# Reshaping a minibinder against an HU family protein

An arginine on one of the target's strands sits at the heart of this site, met by a row of aspartates from the binder. Further along the interface, a target loop presents a proline to nonpolar side chains. The target is an HU family DNA-binding protein from Polyangia, and the binder is an 87-residue helical miniprotein.

Target sequence: MTRRELIEYVQRQLGGDEAAGEAAELGGRQIGRVLDAAFAGIAEALRSEGRYSHPGFGTFTIKAQPARPGLHPKTGEVIEIAAATTVRFKPAREFKTTLE

Starting binder: GVSEEELIRVVEEALREYGYDEPEDIEYGRKFARLMYEYGLGDNLYLIVINFPDNFLDAFDVFKDAVERGEEVNEEMARKAYEILIQ

A model of the two together, with the target as the first chain:
């Protein structure tokens, strides 16, 4: 699914609701702006707090770790552990159940 | 080496940091830590949790899914998780 297809999906979902239908007449352009603003807010939460949780869907996390000395987990040798950023999505139980 | 209690604490903290904070996630985290400790892999898990969280979370996901499917919790399961931890 592309951004354009998501806009069309959202438009169909709202088109049967009188409160959202004719009075709101949501063109693809308006829906696109709302979606872009929503993803910008999610990105800001991830940048500033390292976390965004969406009820019924899941939790996004970002955590950066610096380069540092450590032990190789297999050999026990001292190694340089590279700086890394871990990005994870943990599905909510409710959502995961729909995928089983 | 690390004590079982400290290993459990570190595993629980890591799970919460990465969005695995539902009660069942924490319960499975304790089971995973105890399993790895029982079969002499506690120090290995400890190092991976601290330094390679992606490997830890991948191994944890496989462990949790296997137990939820009803697979037996034994040394074979511990060693399969270890192979993921060290990838």
């Amino acid at each position: 699914m592309t951004r354009r297809e998501l806009i069309e999906y959202v438009q169909r979902q709202l088109g049967g609701d009188e409160a959202a239908g004719e009075a709101a007449e949501l063109g693809g352009r308006q829906i696109g702006r709302v979606l872009d603003a929503a993803f910008a807010g999610i990105a800001e939460a991830l940048r500033s707090e390292g976390r965004y949780s969406h009820p019924g869907f899941g939790t996004f996390t970002i955590k950066a770790q610096p380069a540092r000395p450590g032990l190789h987990p297999k050999t026990g040798e001292v190694i340089e552990i590279a700086a890394a950023t871990t990005v994870r999505f943990k599905p909510a139980r409710e959502f995961k159940t729909t995928l089983e | 080496g690390v004590s079982e209690e400290e290993l459990i604490r570190v595993v629980e903290e890591a799970l919460r940091e990465y969005g695995y904070d539902e009660p069942e996630d924490i319960e499975y985290g304790r089971k995973f830590a105890r399993l790895m400790y029982e079969y002499g892999l506690g120090d290995n898990l400890y190092l991976i949790v601290i330094n390679f969280p992606d490997n830890f979370l991948d191994a944890f996901d496989v462990f949790k899914d296997a137990v939820e499917r009803g697979e037996e919790v034994n040394e074979e399961m511990a060693r399969k998780a270890y192979e993921i931890l060290i990838q």

All structures here were modelled, so every effect on binding is a prediction rather than a measurement. Each mutant carried one or more swaps in the binder and was compared with the baseline, the best design up to that point.

## The proline loop and the central arginine

Swapping isoleucine 86 to leucine, in the binder's fifth helix, ranked higher. Isoleucine had packed against target Lys74, while leucine reached both Lys74 and Pro73. Moving the branch further from the backbone probably suited the loop's shape. Leu86 joined the baseline.

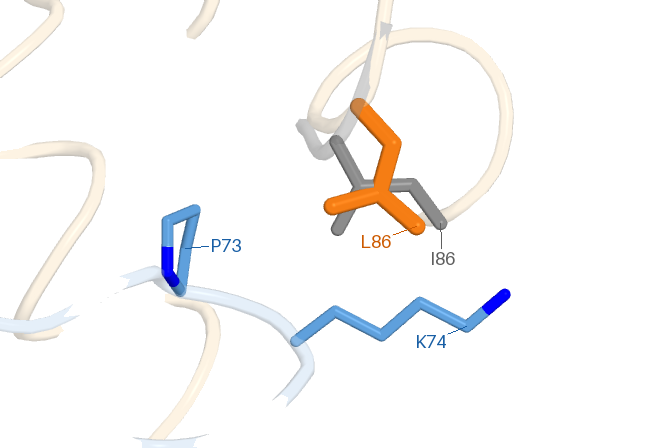
Isoleucine 86 to leucine beside target Pro73 and Lys74, with the old side chain gray, the new one orange and target residues blue. Here and below, any dashes link polar atoms that lie close in one sampled model; some don't hold up in repeat predictions, and the text doesn't count them.

Leucine 57 to glutamine, in the fourth helix, was predicted to be very harmful. Leucine had rested against target Arg88, and the mutant had no reliable docking arrangement. Arginine has a hydrocarbon stem below its charged tip, which a polar amide would presumably cover less well.

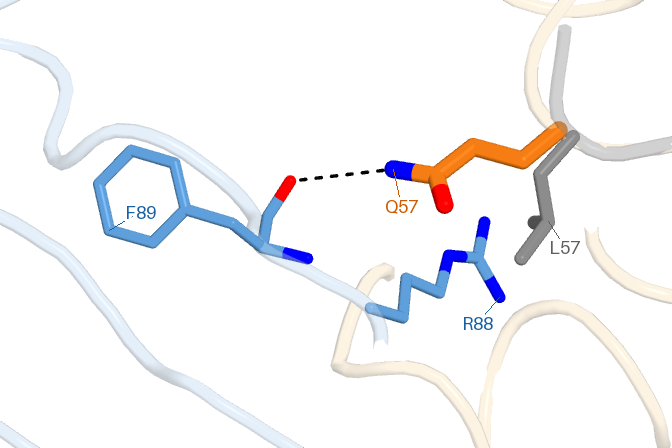
Leucine 57 to glutamine, with target Arg88 and Phe89.

## The end of the first helix and the third helix

Glycine 19 to alanine was predicted to be harmless but no help. In the loop after the first helix, glycine had only grazed the target, whereas alanine packed on target Thr59 and Lys90. Binder Tyr18 also reached target Arg88, but binder Glu22 lost its salt bridge to Lys90, perhaps cancelling the gains. The baseline kept glycine.

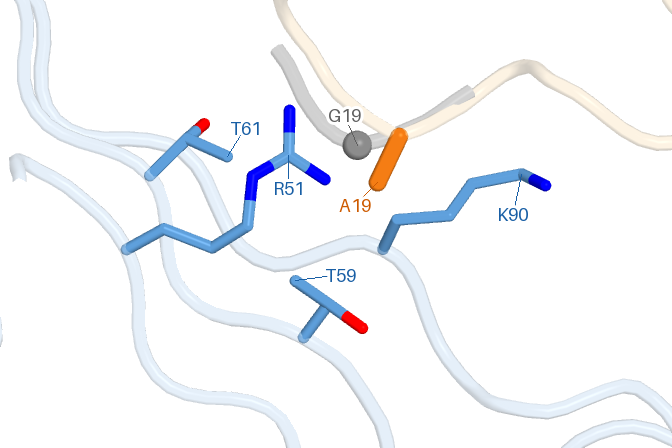
Glycine 19 to alanine, with target Arg51, Thr59, Thr61 and Lys90.

Shortening glutamate 17 to aspartate, in the first helix, also left the ranking about level. Either acid formed a salt bridge with target Lys63, and the mutant's backbone hydrogen bond to target Arg51 brought no evident advantage. The swap was set aside.

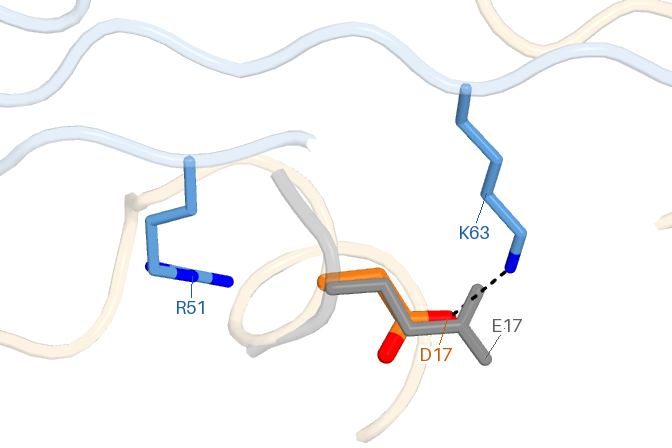
Glutamate 17 to aspartate, with target Arg51 and Lys63.

Glutamate 17 to aspartate together with isoleucine 48 to valine ranked higher. Asp17 behaved as before, and Val48, in the third helix, packed on target Pro73 as isoleucine had. Since Asp17 alone was neutral, valine or the pairing probably supplied the gain, though the contacts do not show how. Both swaps were carried forward.

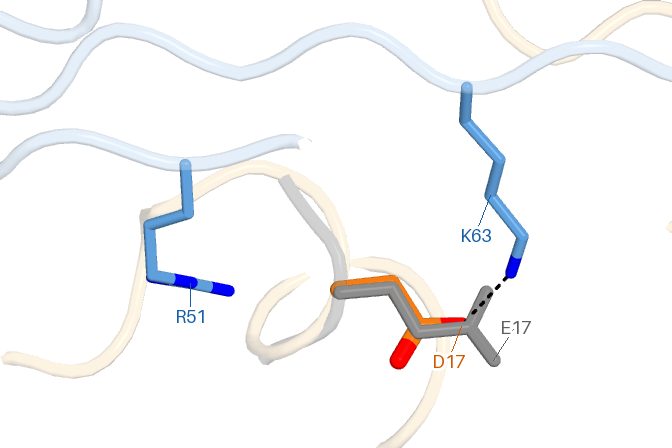
Glutamate 17 to aspartate in the double mutant, with target Arg51 and Lys63.

## Across the strands and their adjoining loop

A mutant combining tyrosine 18 to glycine, asparagine 44 to glutamate, isoleucine 50 to glutamate and arginine 79 to lysine ranked far lower. Removing the ring ended its packing on target Lys63 and Thr86. Positions 44 and 50 lost hydrogen bonds with target Pro73 and Gln65, respectively, while position 79 had no lasting contact either way. No single loss could be blamed.

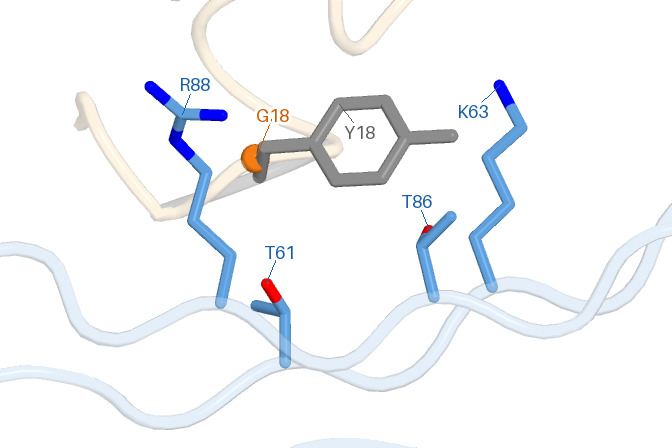
Tyrosine 18 to glycine, with target Thr61, Lys63, Thr86 and Arg88.

Glutamate 22 to arginine, aspartate 54 to tyrosine, tyrosine 82 to leucine and leucine 86 to lysine were together predicted to be severely harmful. No dependable complex emerged. The acids had paired with target Lys90 and Arg88, Leu86 had covered the proline loop, and Tyr82 had merely brushed it. Replacing negative charge with positive plausibly clashed with this basic surface.

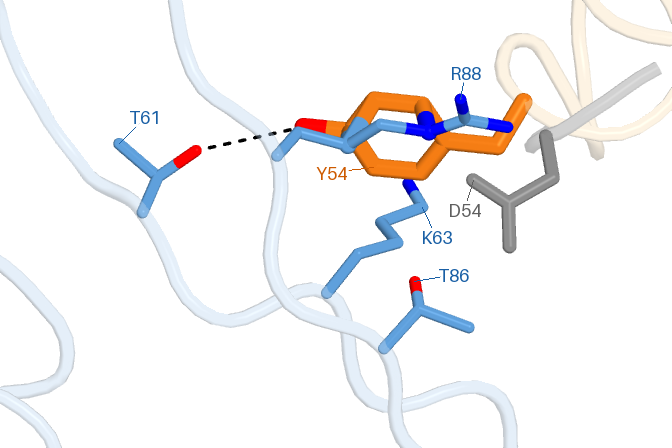
Aspartate 54 to tyrosine, with target Thr61, Lys63, Thr86 and Arg88.

Changing tyrosine 18 to phenylalanine, tyrosine 20 to phenylalanine, aspartate 25 to serine and asparagine 51 to arginine ranked much lower, with the binder's placement uncertain. In the baseline, Tyr20 had hydrogen-bonded to target Arg88, Asp25 had paired with target Lys90, and Asn51 had hydrogen-bonded to target Arg68. Any of these altered polar groups could have mattered.

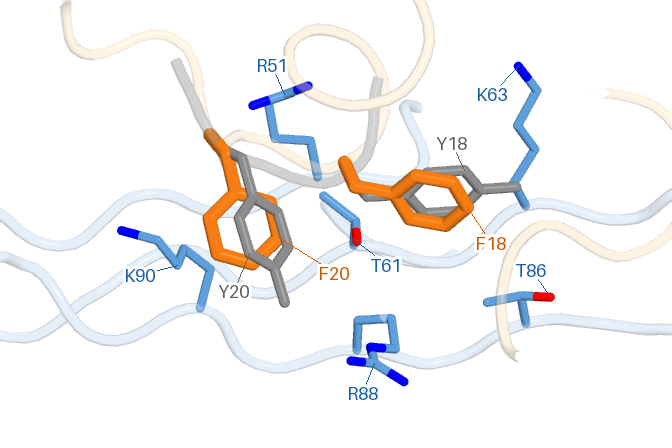
Tyrosine 18 to phenylalanine and tyrosine 20 to phenylalanine, overlaid on the baseline's pose, with target Arg51, Thr61, Lys63, Thr86, Arg88 and Lys90.

Tyrosine 18 to threonine with proline 53 to glutamine likewise fell far below the baseline and found no convincing pose. The tyrosine had lain on target Lys63 and Thr86, and the proline on target Gln65. Threonine offers less packing surface, and glutamine lacks proline's rigidity, so either swap might have contributed.

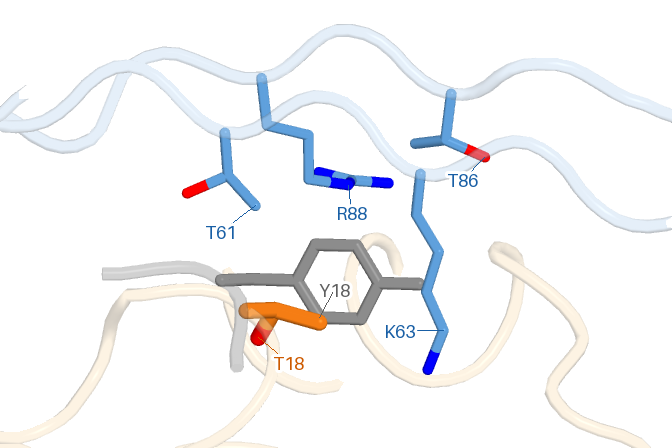
Tyrosine 18 to threonine, with target Thr61, Lys63, Thr86 and Arg88.

On its own, leucine 47 to tyrosine was predicted to be strongly harmful. This third-helix leucine had packed on target Leu71 and Pro73. Tyrosine kept Leu71 and hydrogen-bonded to its backbone, but lost Pro73, as did binder Asn44 and Val48. The larger ring apparently displaced the loop, costing more than a new hydrogen bond could repay.

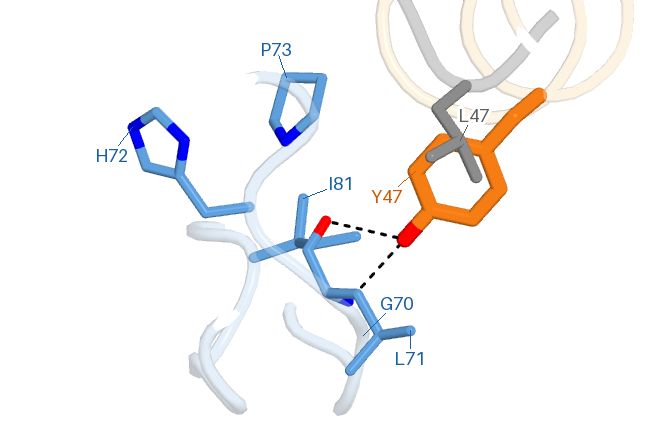
Leucine 47 to tyrosine, with target Gly70, Leu71, His72, Pro73 and Ile81.

## The acidic surface and its nonpolar neighbours

The combination of glutamate 22 to tyrosine, isoleucine 50 to leucine, aspartate 58 to proline and aspartate 61 to leucine ranked far lower. Its docking was unresolved. It removed acids that had paired with target Lys90 and Arg88, and proline may also have disrupted the fourth helix.

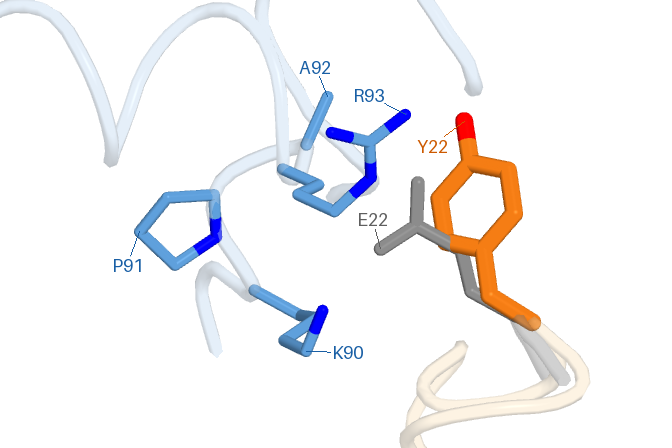
Glutamate 22 to tyrosine, overlaid on the baseline's pose, with target Lys90, Pro91, Ala92 and Arg93.

Aspartate 21 to histidine, in the first loop, ranked lower. Aspartate had formed a salt bridge with target Arg51, whereas the largely uncharged histidine only skimmed target Ser53 and Thr59. Binder Tyr20 also lost its hydrogen bond to target Arg88. The missing charge was a likely cause.

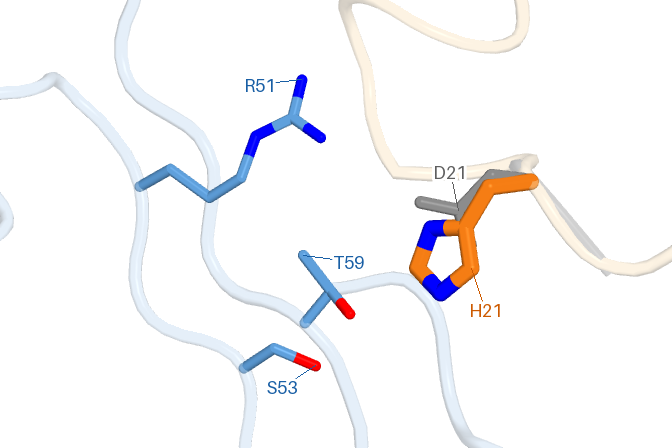
Aspartate 21 to histidine, with target Arg51, Ser53 and Thr59.

Pairing glutamate 24 to lysine with leucine 86 to proline was predicted to be highly harmful. Lys24 still packed on target Arg93, but now set like charges together. Pro86 retained target Pro73, lost Lys74 and may have strained its helix. A new salt bridge between binder Asp25 and Arg93 did not compensate.

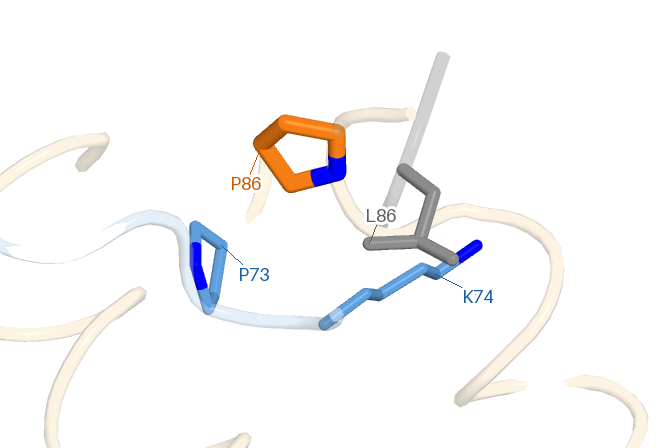
Leucine 86 to proline, with target Pro73 and Lys74.

Glycine 19 to leucine plus aspartate 61 to glutamate ranked much lower. Glu61 preserved the salt bridge to target Arg88, and Leu19 added packing on target Arg51, Thr59 and Thr61. However, binder Arg16 and Asp21 lost their polar links to Arg51. Given that alanine had been tolerated, leucine may have been too bulky, although it was never tested alone.

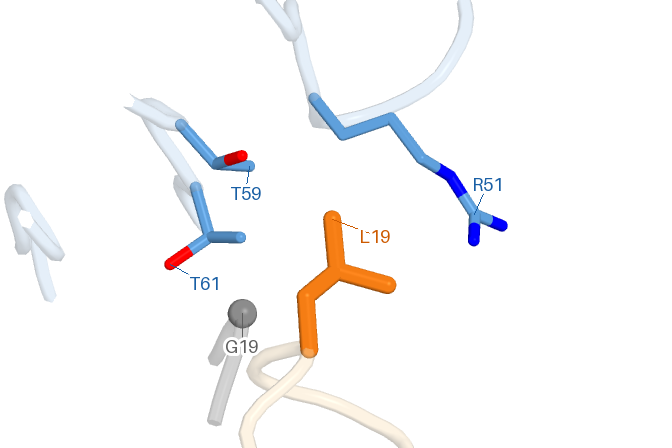
Glycine 19 to leucine, with target Arg51, Thr59 and Thr61.

Reversing one charge, aspartate 25 to lysine, was predicted to do great harm. This second-helix acid had paired with target Lys90, and the mutant had no trustworthy pose. Attraction had probably turned into repulsion.

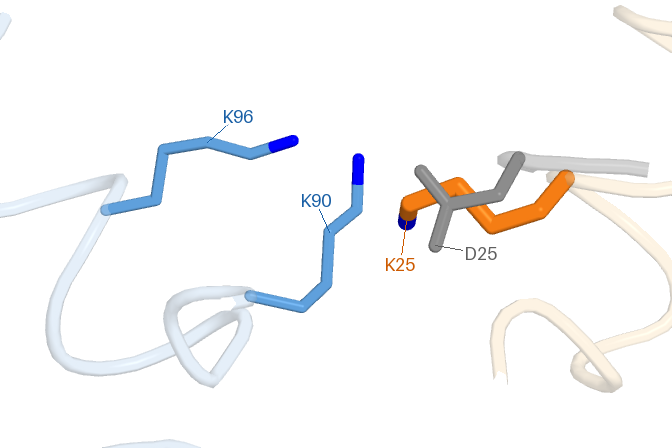
Aspartate 25 to lysine, with target Lys90 and Lys96.

Valine 48 to serine with leucine 57 to methionine also ranked far lower. The new residues still touched target Pro73 and Arg88, respectively, but binder Tyr20 and Ile50 lost hydrogen bonds, while binder Asn51 gained contacts near the proline loop. A small polar serine and a flexible methionine may have seated the binder less snugly.

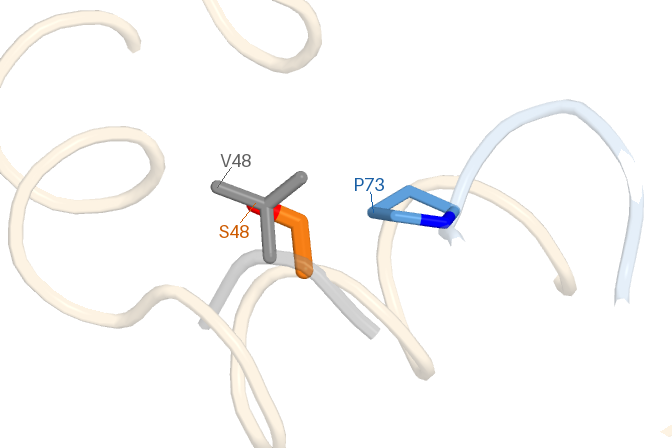
Valine 48 to serine, with target Pro73.

A mutant carrying tyrosine 18 to tryptophan, glycine 19 to alanine, isoleucine 50 to asparagine and lysine 64 to methionine ranked higher. Tryptophan extended the old packing on target Lys63 and Thr86 to Thr61 and Arg88, and alanine again met target Thr59 and Lys90. Asn50 preserved the backbone hydrogen bond to target Gln65, while Met64 removed a positive charge near target Lys96. Broader packing and less repulsion plausibly outweighed hydrogen bonds lost at binder Arg16 and Tyr20, but no swap could be credited alone. All were kept.

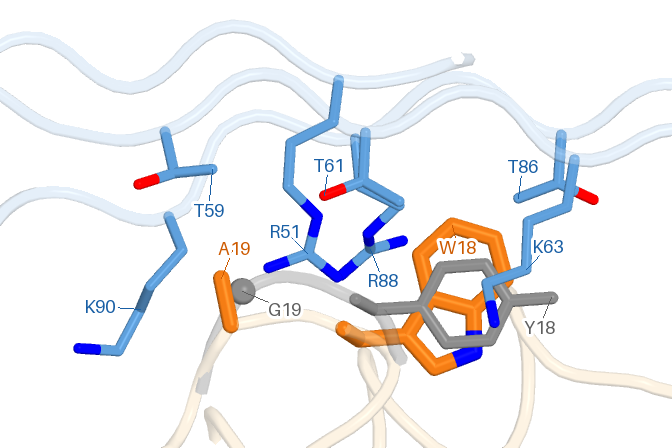
Tyrosine 18 to tryptophan and glycine 19 to alanine, with target Arg51, Thr59, Thr61, Lys63, Thr86, Arg88 and Lys90.

## What the target wants

That mutant was the best overall, ranking far above the start with a confidently predicted interface. It carried Asp17, Trp18, Ala19, Val48, Asn50, Met64 and Leu86.

Final binder: GVSEEELIRVVEEALRDWAYDEPEDIEYGRKFARLMYEYGLGDNLYLVVNNFPDNFLDAFDVFMDAVERGEEVNEEMARKAYEILLQ

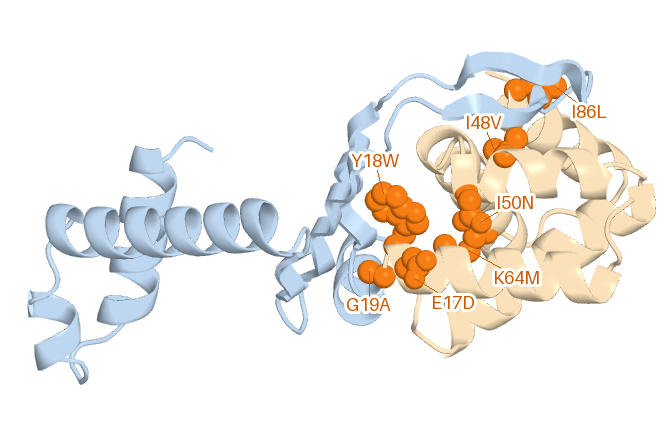
The final complex, with the target pale blue, the binder pale orange and side chains that differ from the start as orange spheres.

The predictions favor acids facing this target's basic residues. Binder Asp54, Asp58 and Asp61 surrounded target Arg88, with binder Leu57 packed alongside. Binder Glu22 and Asp25 met target Lys90, and binder Asp65 and Glu68 met target Lys96. An acid was also preferred to histidine at binder position 21.

Around target Pro73, the models favor compact nonpolar side chains, namely binder Leu47, Val48 and Leu86, supported by Phe52 and by hydrogen bonds from Asn44 and Asn51. Against the strands, they lean toward a broad aromatic at binder position 18 and a small residue at 19, though that evidence came mostly from combined swaps.

They argue against positive charge at binder position 25, a polar amide at 57 and a bulky ring at 47, and more tentatively against new prolines in helices. An added contact is not expected to help when it dislodges its neighbours.